Researcher: How does a small helical protein grip a surface where oily rings lie among charged side chains? It has to cover the rings without stranding the charges. The target is a thiamine transport system ATP-binding protein from Cohaesibacter.

Target sequence: MIRIDHLFIALDDWQMTVSLTVKAGSFCALIGPSGAGKSTILNAIAGFLPHGSGQIFIDGQDMAPLAPADRPVSMLFQDHNLFNHMTVAQNVALGINPTLKLNKQQWQKVHDALDQVELSGMAERLPRALSGGQRQRASLARAILRERPVLLLDEPFAALGPALRKDMLKLVSTLAEKNGQTIIMVTHHPEDARLAADQTALVQDGAIAQVGPSETFFANPTEALKAYMG

Starting minibinder: MEDELDDLFIAEIVKLLKNPPSFPAAMEFLSEYANAIKKSYGDSGKAKRRLRSLYSRLKQKLEENSDSLSDEERRKIERSVERLFESVLR

Here is the predicted structure of the unmutated complex.
């Protein structure tokens, strides 16, 4: 379970305070206008952004004393962020050991992850030889290899067309459910939240303006949600 | 050998750090890389020397490739990287 308790963040001339609870194994979507603080929440959970007051707990453990690498989270970003001079297998291996010093069993895990995302035949190719969808699958394979209980998705697959994005979200959701992972996804596409999320939160003006089960959240839109969706 | 791997990693990380959409990914990779170095040595003294060398070379490479960055952008990147290495070296 992820519990964010009155988390205060101040950046230059902007600030936010948020509280949010995400049950273990569930999928929470954060929607809202650009600049509302959605990605800031993810970066604070990951430890890349200091916060003033409030707490972040994952499975009862306070995240504040933990360096980013020690936090039980993995991130998946809008861009695939593959290293162009490394093969697909090497890029995925960064999820286990970024220095690429892997033993035989660890290399087998890399190949197993490639199989899970349907890239087993592509292991020795460079990223420039992959389609956009294949690059995103490689990035996903890297993230699942970290075997962290929390997966943070920052506008995932936004560069893909709608049909392919839906396929990738289904793949992520299936793999996360299989592994018992908890997901927080930032998206500016409400349809992604409808498709994949158990819970949706509207982030607006540096706060959680609305939150609830995705079924009822979209079925009875408030005026704030109607204004955001247009 | 380790210097060559670090140089390849630094080259890729600088590209990501300079691209705002990729900045959080760059910080995640850098954090994981530094931590893997720290854990790979039994003696923290050798780990610290390599980590300080990595930080120094990363800082130099970033300065050499800052033409596309405003002074404000560059300083924010440098502070974030510095804070990360301070945390890892503690």
């Amino acid at each position: 379970m992820i519990r964010i308790d009155h988390l205060f963040i101040a950046l230059d001339d902007w600030q936010m305070t948020v509280s949010l609870t995400v049950k273990a194994g569930s999928f929470c979507a954060l929607i809202g206008p650009s600049g509302a603080g959605k990605s800031t929440i993810l970066n604070a959970i990951a430890g890349f952004l200091p916060h003033g007051s409030g707490q972040i707990f994952i499975d009862g453990q306070d995240m504040a004393p933990l360096a980013p690498a020690d936090r039980p989270v993995s991130m998946l970003f809008q861009d695939h962020n593959l290293f162009n001079h490394m093969t697909v297998a090497q890029n995925v291996a960064l999820g286990i050991n970024p220095t690429l010093k892997l033993n035989k069993q660890q290399w087998q895990k890399v190949h197993d992850a490639l199989d899970q995302v349907e890239l087993s035949g592509m292991a020795e190719r460079l990223p420039r030889a992959l389609s956009g969808g294949q690059r995103q699958r490689a990035s996903l394979a890297r993230a699942i290899l970290r075997e962290r209980p929390v997966l943070l998705l920052d506008e995932p697959f936004a560069a893909l067309g709608p049909a392919l994005r839906k396929d990738m979200l289904k793949l992520v959701s299936t793999l996360a459910e299989k592994n018992g992972q908890t997901i927080i996804m930032v998206t500016h596409h409400p349809e992604d939240a409808r498709l994949a999320a158990d819970q949706t939160a509207l982030v607006q003006d540096g706060a959680i303006a609305q939150v609830g089960p995705s079924e009822t959240f979209f079925a009875n839109p408030t005026e704030a949600l109607k204004a955001y969706m247009g | 050998m380790e210097d060559e791997l670090d140089d390849l990693f630094i080259a890729e990380i600088v590209k990501l750090l300079k691209n705002p959409p990729s900045f959080p990914a760059a910080m995640e990779f850098l954090s994981e890389y530094a931590n893997a170095i720290k854990k790979s040595y039994g003696d923290s003294g050798k780990a610290k020397r390599r980590l300080r060398s990595l930080y120094s070379r990363l800082k130099q490479k970033l300065e050499e490739n800052s033409d596309s960055l405003s002074d404000e952008e560059r300083r924010k990147i440098e502070r974030s990287v510095e804070r990360l290495f301070e945390s890892v070296l503690r």

Modeller: Every structure and binding effect here is computed, and none is measured. The binder's helix 2 lies across the target's F48, F77 and F83, near target arginines R142 and R148, while helix 1 also reaches F83. Each step is compared with the template, the best design so far.

Researcher: What happens with S22->T and I37->L together? Both are in the binder's helix 2, where S22 grazes target N81 and I37 grazes target T99.

Modeller: Predicted affinity is lower, and the variant has no reliable placement on the target. Such light contacts explain little, and either substitution could be responsible.

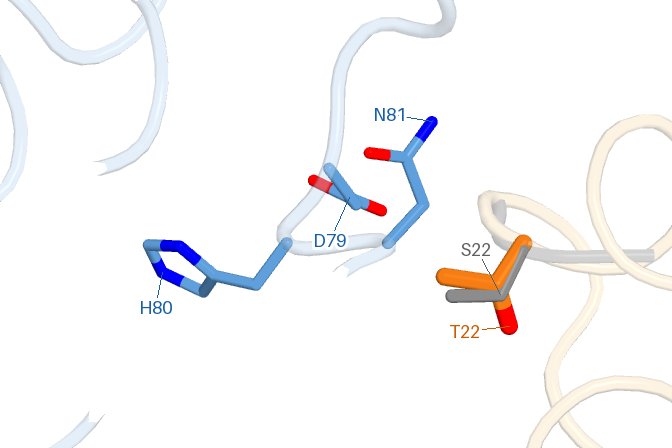
S22->T near target D79, H80 and N81, with the old side chain gray, the new one orange and target residues blue. Dashes in these pictures mark polar contacts in a single prediction; a bond that most other predictions lack is treated as absent in the text.

Researcher: And S22->N alone, at that same light contact with target N81?

Modeller: It is a much poorer predicted binder, again without a dependable pose. Serine often stabilizes the start of a helix, so its exact geometry may matter more than its contact.

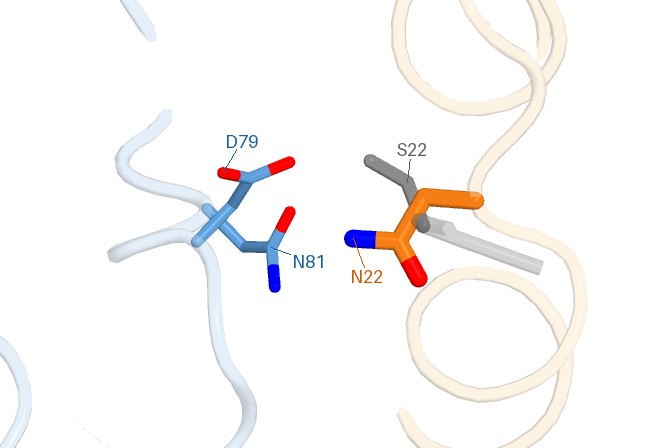
S22->N, laid onto the template's pose, beside target D79 and N81.

Researcher: Binder A25 rests against target F77 and N81, and E72 in helix 4 sits near the like-charged target D12. What about A25->S with E72->R?

Modeller: Predicted affinity drops, and the pose becomes uncertain. Arginine should relieve the repulsion, while serine brings a hydroxyl to a partly oily contact, but their effects cannot be separated.

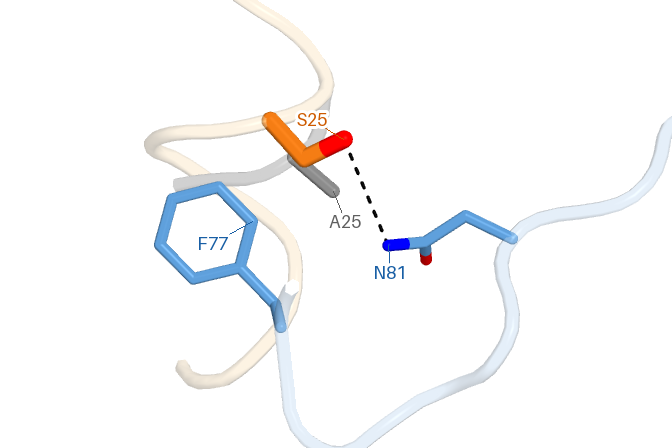
A25->S with target F77 and N81.

Researcher: Binder E32, midway along helix 2, touches target A69 and forms a salt bridge with target R148. How does E32->P fare?

Modeller: Predicted affinity is far lower, with no trustworthy pose. Proline cannot donate the backbone hydrogen bond a helix needs, so it probably distorts the main binding helix.

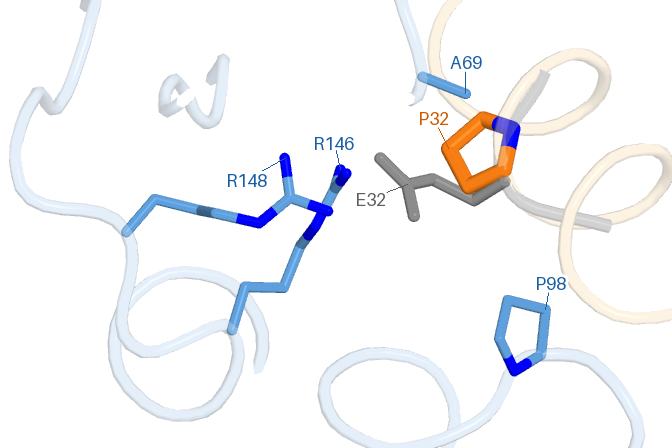
E32->P with target A69, P98, R146 and R148.

Researcher: Take A25->Y with F29->W. Binder A25 meets target F77 and N81, and binder F29 lies against target F83 and R142.

Modeller: The pair makes a much poorer predicted binder that finds no convincing position. Enlarging side chains on neighbouring helical turns may overcrowd the interface.

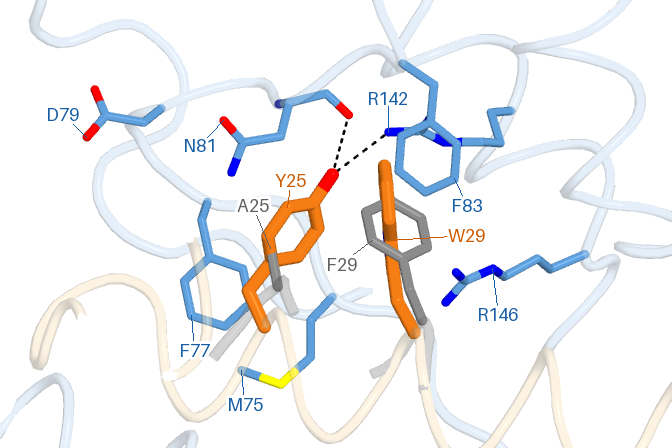
A25->Y and F29->W with target M75, F77, D79, N81, F83, R142 and R146.

Researcher: In helix 1, binder E12 leans on target F83. What does E12->I do?

Modeller: Predicted affinity falls sharply, and the complex is no longer clearly defined. Glutamate can lay its methylenes against a ring while keeping its charge in water. Shorter, branched isoleucine may fit that edge badly.

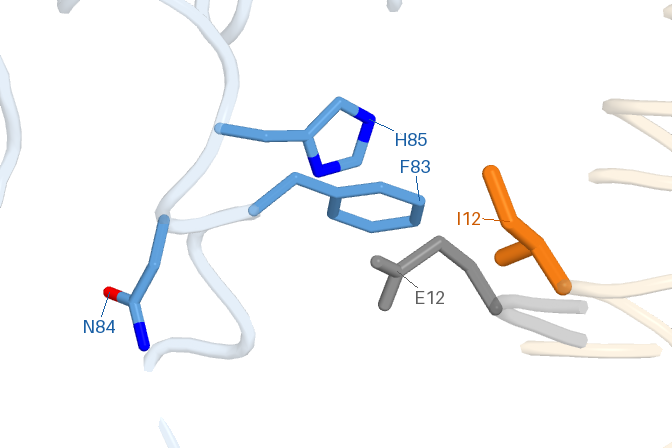
E12->I with target F83, N84 and H85.

Researcher: Suppose F29->W comes with K76->M. Binder F29 contacts target F83 and R142, and K76 in helix 4 forms a salt bridge with target D12.

Modeller: This is a far poorer predicted binder, with an unresolved pose. Tryptophan at 29 features in both unfavorable pairs, which suggests it is too bulky. It never appears alone, though, and methionine also removes the charge that pairs with D12.

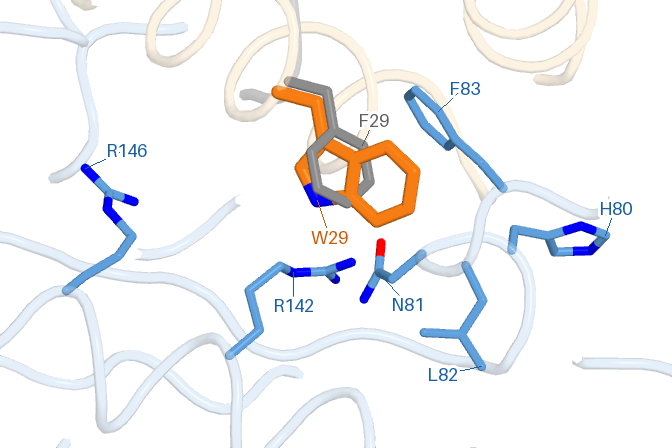
F29->W with target H80, N81, L82, F83, R142 and R146.

Researcher: Back at binder E32, with its contact to target A69 and its bridge to target R148, what about E32->M?

Modeller: Predicted affinity is essentially unchanged, and the template stays. Methionine settles against target G95 and R146. It suits a helix, and its packing may offset the lost salt bridge.

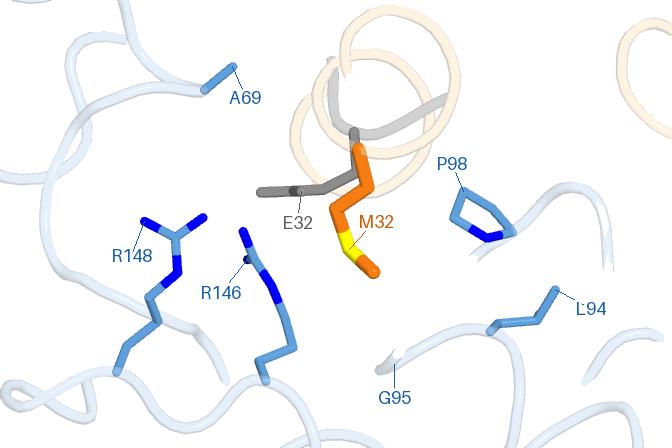
E32->M with target A69, L94, G95, P98, R146 and R148.

Researcher: Binder L51, in helix 3, has no lasting contact with the target. Does L51->I matter?

Modeller: It gives a better predicted binder and becomes the template. Isoleucine makes no lasting target contact either, so the contacts do not explain the gain. A shift in the binder's internal packing is one possibility.

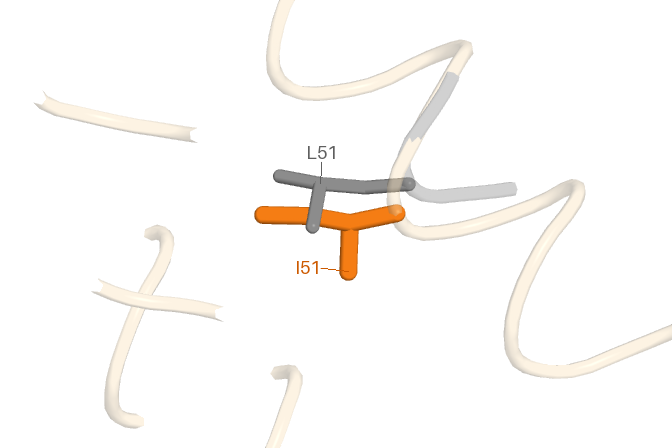
L51->I, with no target residue close enough to be drawn.

Researcher: In this template, binder E28 lies against target F48, M75 and F77, hydrogen-bonds to the M75 backbone and pairs with target R146. Binder Y33 covers target P98 and T99. What follows from E28->P with Y33->L?

Modeller: Predicted affinity is much lower, and no credible pose emerges. Proline probably disrupts helix 2 while removing a well-connected side chain, although losing the tyrosine ring could contribute.

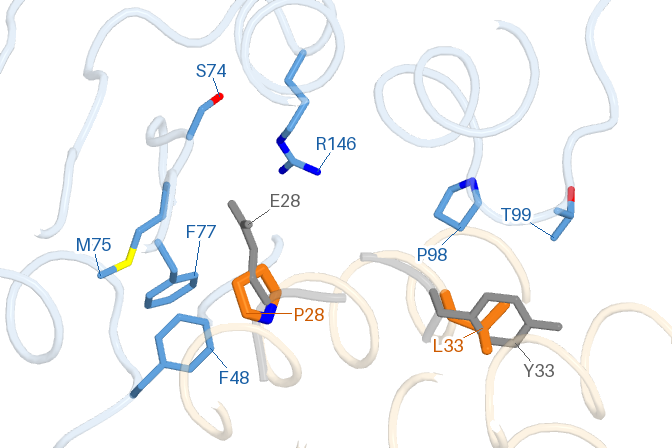
E28->P and Y33->L with target F48, S74, M75, F77, P98, T99 and R146.

Researcher: From helix 4, binder L84 reaches target F48 and P68. How about L84->Y?

Modeller: That is a poorer predicted binder. Tyrosine keeps P68 but loses F48, while binder S31 gains packing against target A69. The long, flat ring seems to fit this corner less well than leucine.

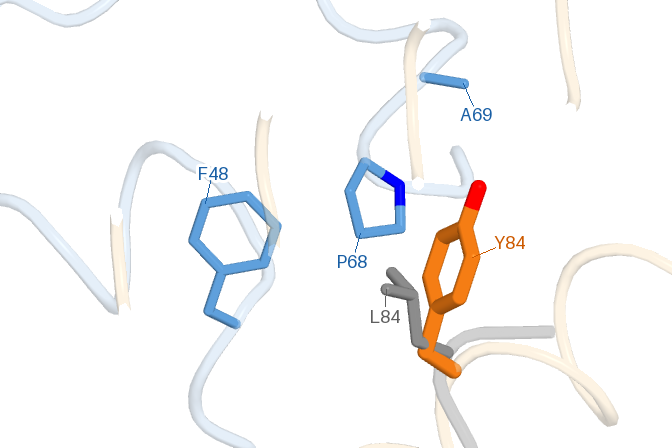
L84->Y with target F48, P68 and A69.

Researcher: What if binder S22, which brushes target N81, takes a ring through S22->F?

Modeller: Predicted affinity goes down. Phenylalanine lies against target D79, a poor partner for an oily ring. Binder P24 gains target N43 and F48, and binder S31 gains target A69, but binder A25 loses target N81. No replacement tried at 22 matches serine, consistent with a need for its small, unbranched shape.

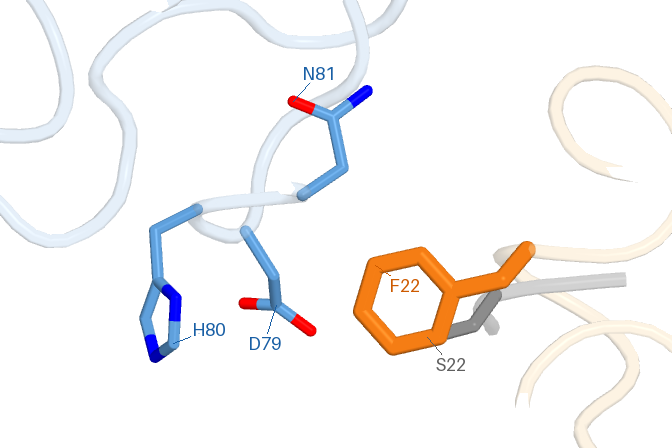
S22->F with target D79, H80 and N81.

Researcher: E32->K reverses the charge of the binder residue that touches target A69 and pairs with target R148. What is the result?

Modeller: A large fall in predicted affinity. Lysine lies against target R146, positive beside positive, and binder E28 loses its hydrogen bond to the target's M75 backbone. A new contact between binder L8 and target H85 does not compensate. Since neutral methionine is tolerated, repulsion is a likelier cause than the missing bridge.

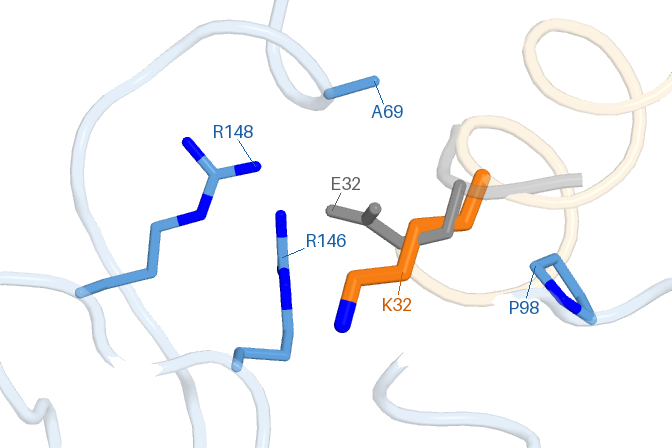
E32->K with target A69, P98, R146 and R148.

Researcher: Binder P24, early in helix 2, touches target F77. What does P24->Y bring?

Modeller: Predicted affinity is much higher, and this becomes the template. Tyrosine reaches target N43, F48 and L49 as well as F77. Its ring probably covers hydrophobic surface that compact proline leaves open.

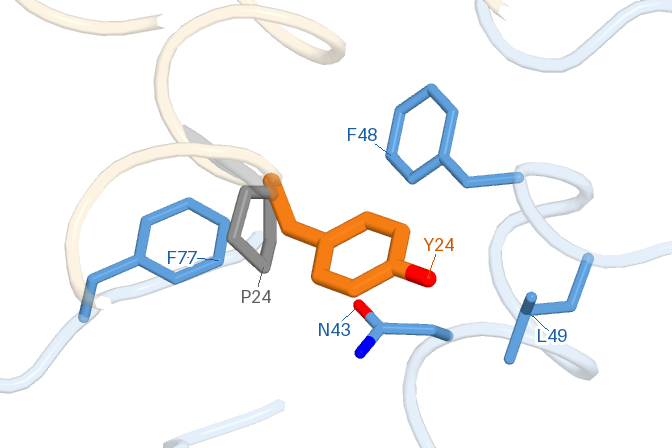
P24->Y with target N43, F48, L49 and F77.

Researcher: Consider L16->W with E28->Y. Binder L16, in helix 1, only skims target N81 and F83. Binder E28 contacts target F48 and F77, bonds to the M75 backbone and forms a salt bridge with target R146.

Modeller: The variant is a better predicted binder, and both substitutions enter the template. W16 packs against N81 and F83. Y28 gives up the salt bridge but keeps the backbone hydrogen bond, lying across F48, S74, M75 and F77.

Elsewhere, binder L8 gains target H85 and binder I13 gains target F83, while binder L5, Y24 and E32 lose their packing against target T99, F77 and A69, respectively. Broader aromatic coverage plausibly explains the gain, but neither substitution can claim it alone.

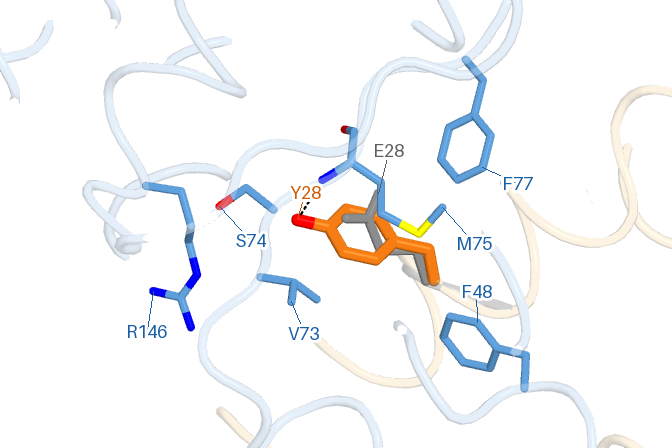
E28->Y with target F48, V73, S74, M75, F77 and R146.

Researcher: Binder Y24 now covers target N43, F48 and L49, and binder A25 touches target F77. What about Y24->T with A25->L?

Modeller: Predicted affinity is lower. Threonine reaches only F77, while leucine contacts F77 and target N81. Losing the tyrosine's coverage is the likely cost, given its earlier gain, though leucine may share responsibility.

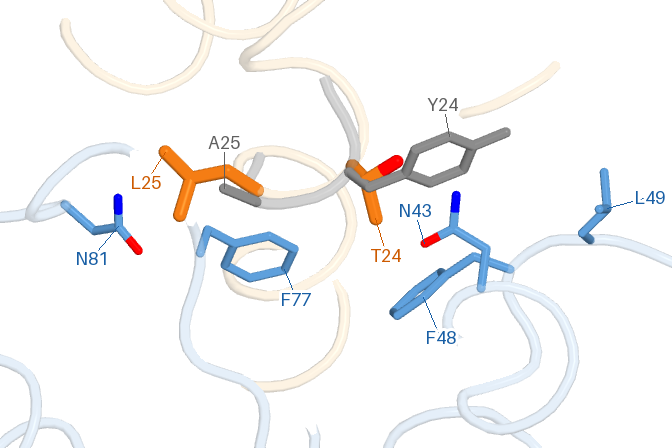
Y24->T and A25->L with target N43, F48, L49, F77 and N81.

Researcher: In helix 1, binder E2 forms a salt bridge with target K101, and binder L8 touches target H85. How do E2->L and L8->D fare together?

Modeller: Predicted affinity stays about level, so the template is kept. L2 has no persistent target contact, and D8 still meets H85. These positions look permissive, unless opposing effects cancel.

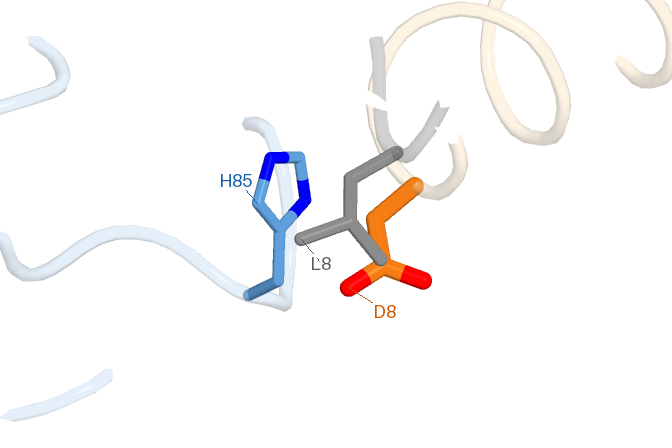
L8->D beside target H85.

Researcher: And W16->T, where the binder's tryptophan lies against target N81 and F83?

Modeller: It yields a poorer predicted binder. Threonine makes no stable target contact, and binder I13 loses F83 too. This supports a role for the large ring, although it does not measure tryptophan against the original leucine.

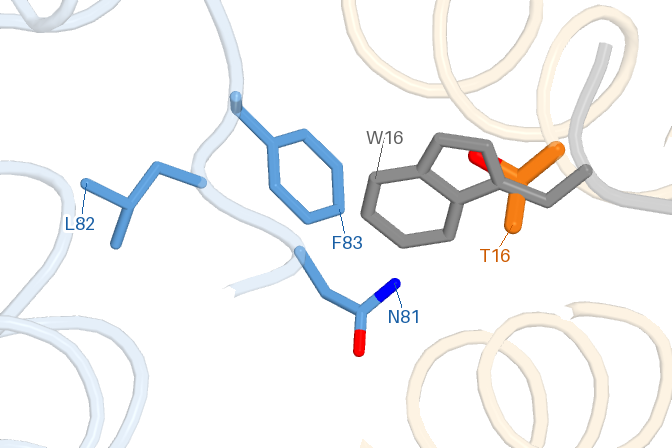
W16->T with target N81, L82 and F83.

Researcher: Which design comes out best overall?

Modeller: The one carrying L51->I, P24->Y, L16->W and E28->Y. It is a far better predicted binder than the start, with a confidently modelled interface.

Final sequence: MEDELDDLFIAEIVKWLKNPPSFYAAMYFLSEYANAIKKSYGDSGKAKRRIRSLYSRLKQKLEENSDSLSDEERRKIERSVERLFESVLR

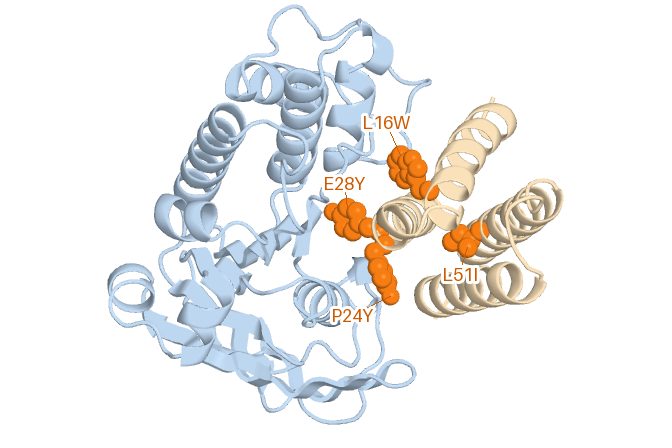
The whole final complex, with the target pale blue, the binder pale orange and side chains that differ from the start as orange spheres.

Researcher: So what does this target want from a binder?

Modeller: The predictions favor covering its exposed phenylalanines with well-fitted rings. Binder Y24 spans target N43, F48 and L49, while binder Y28 covers target F48 and F77 and bonds to the M75 backbone. Binder W16 joins F9, E12, I13 and F29 around target F83.

Around that core, they favor keeping the binder's serine at 22, glutamate at 12, leucine at 84 and isoleucine at 51. Alanine at 25 and phenylalanine at 29 also look worth keeping, though that evidence comes from paired substitutions. Binder position 32, facing target R146 and R148, accepts glutamate or methionine. The predictions disfavor a positive charge there, proline in the middle of helix 2, shrinking the rings at 16 or 24, and adding rings at 22 or 84.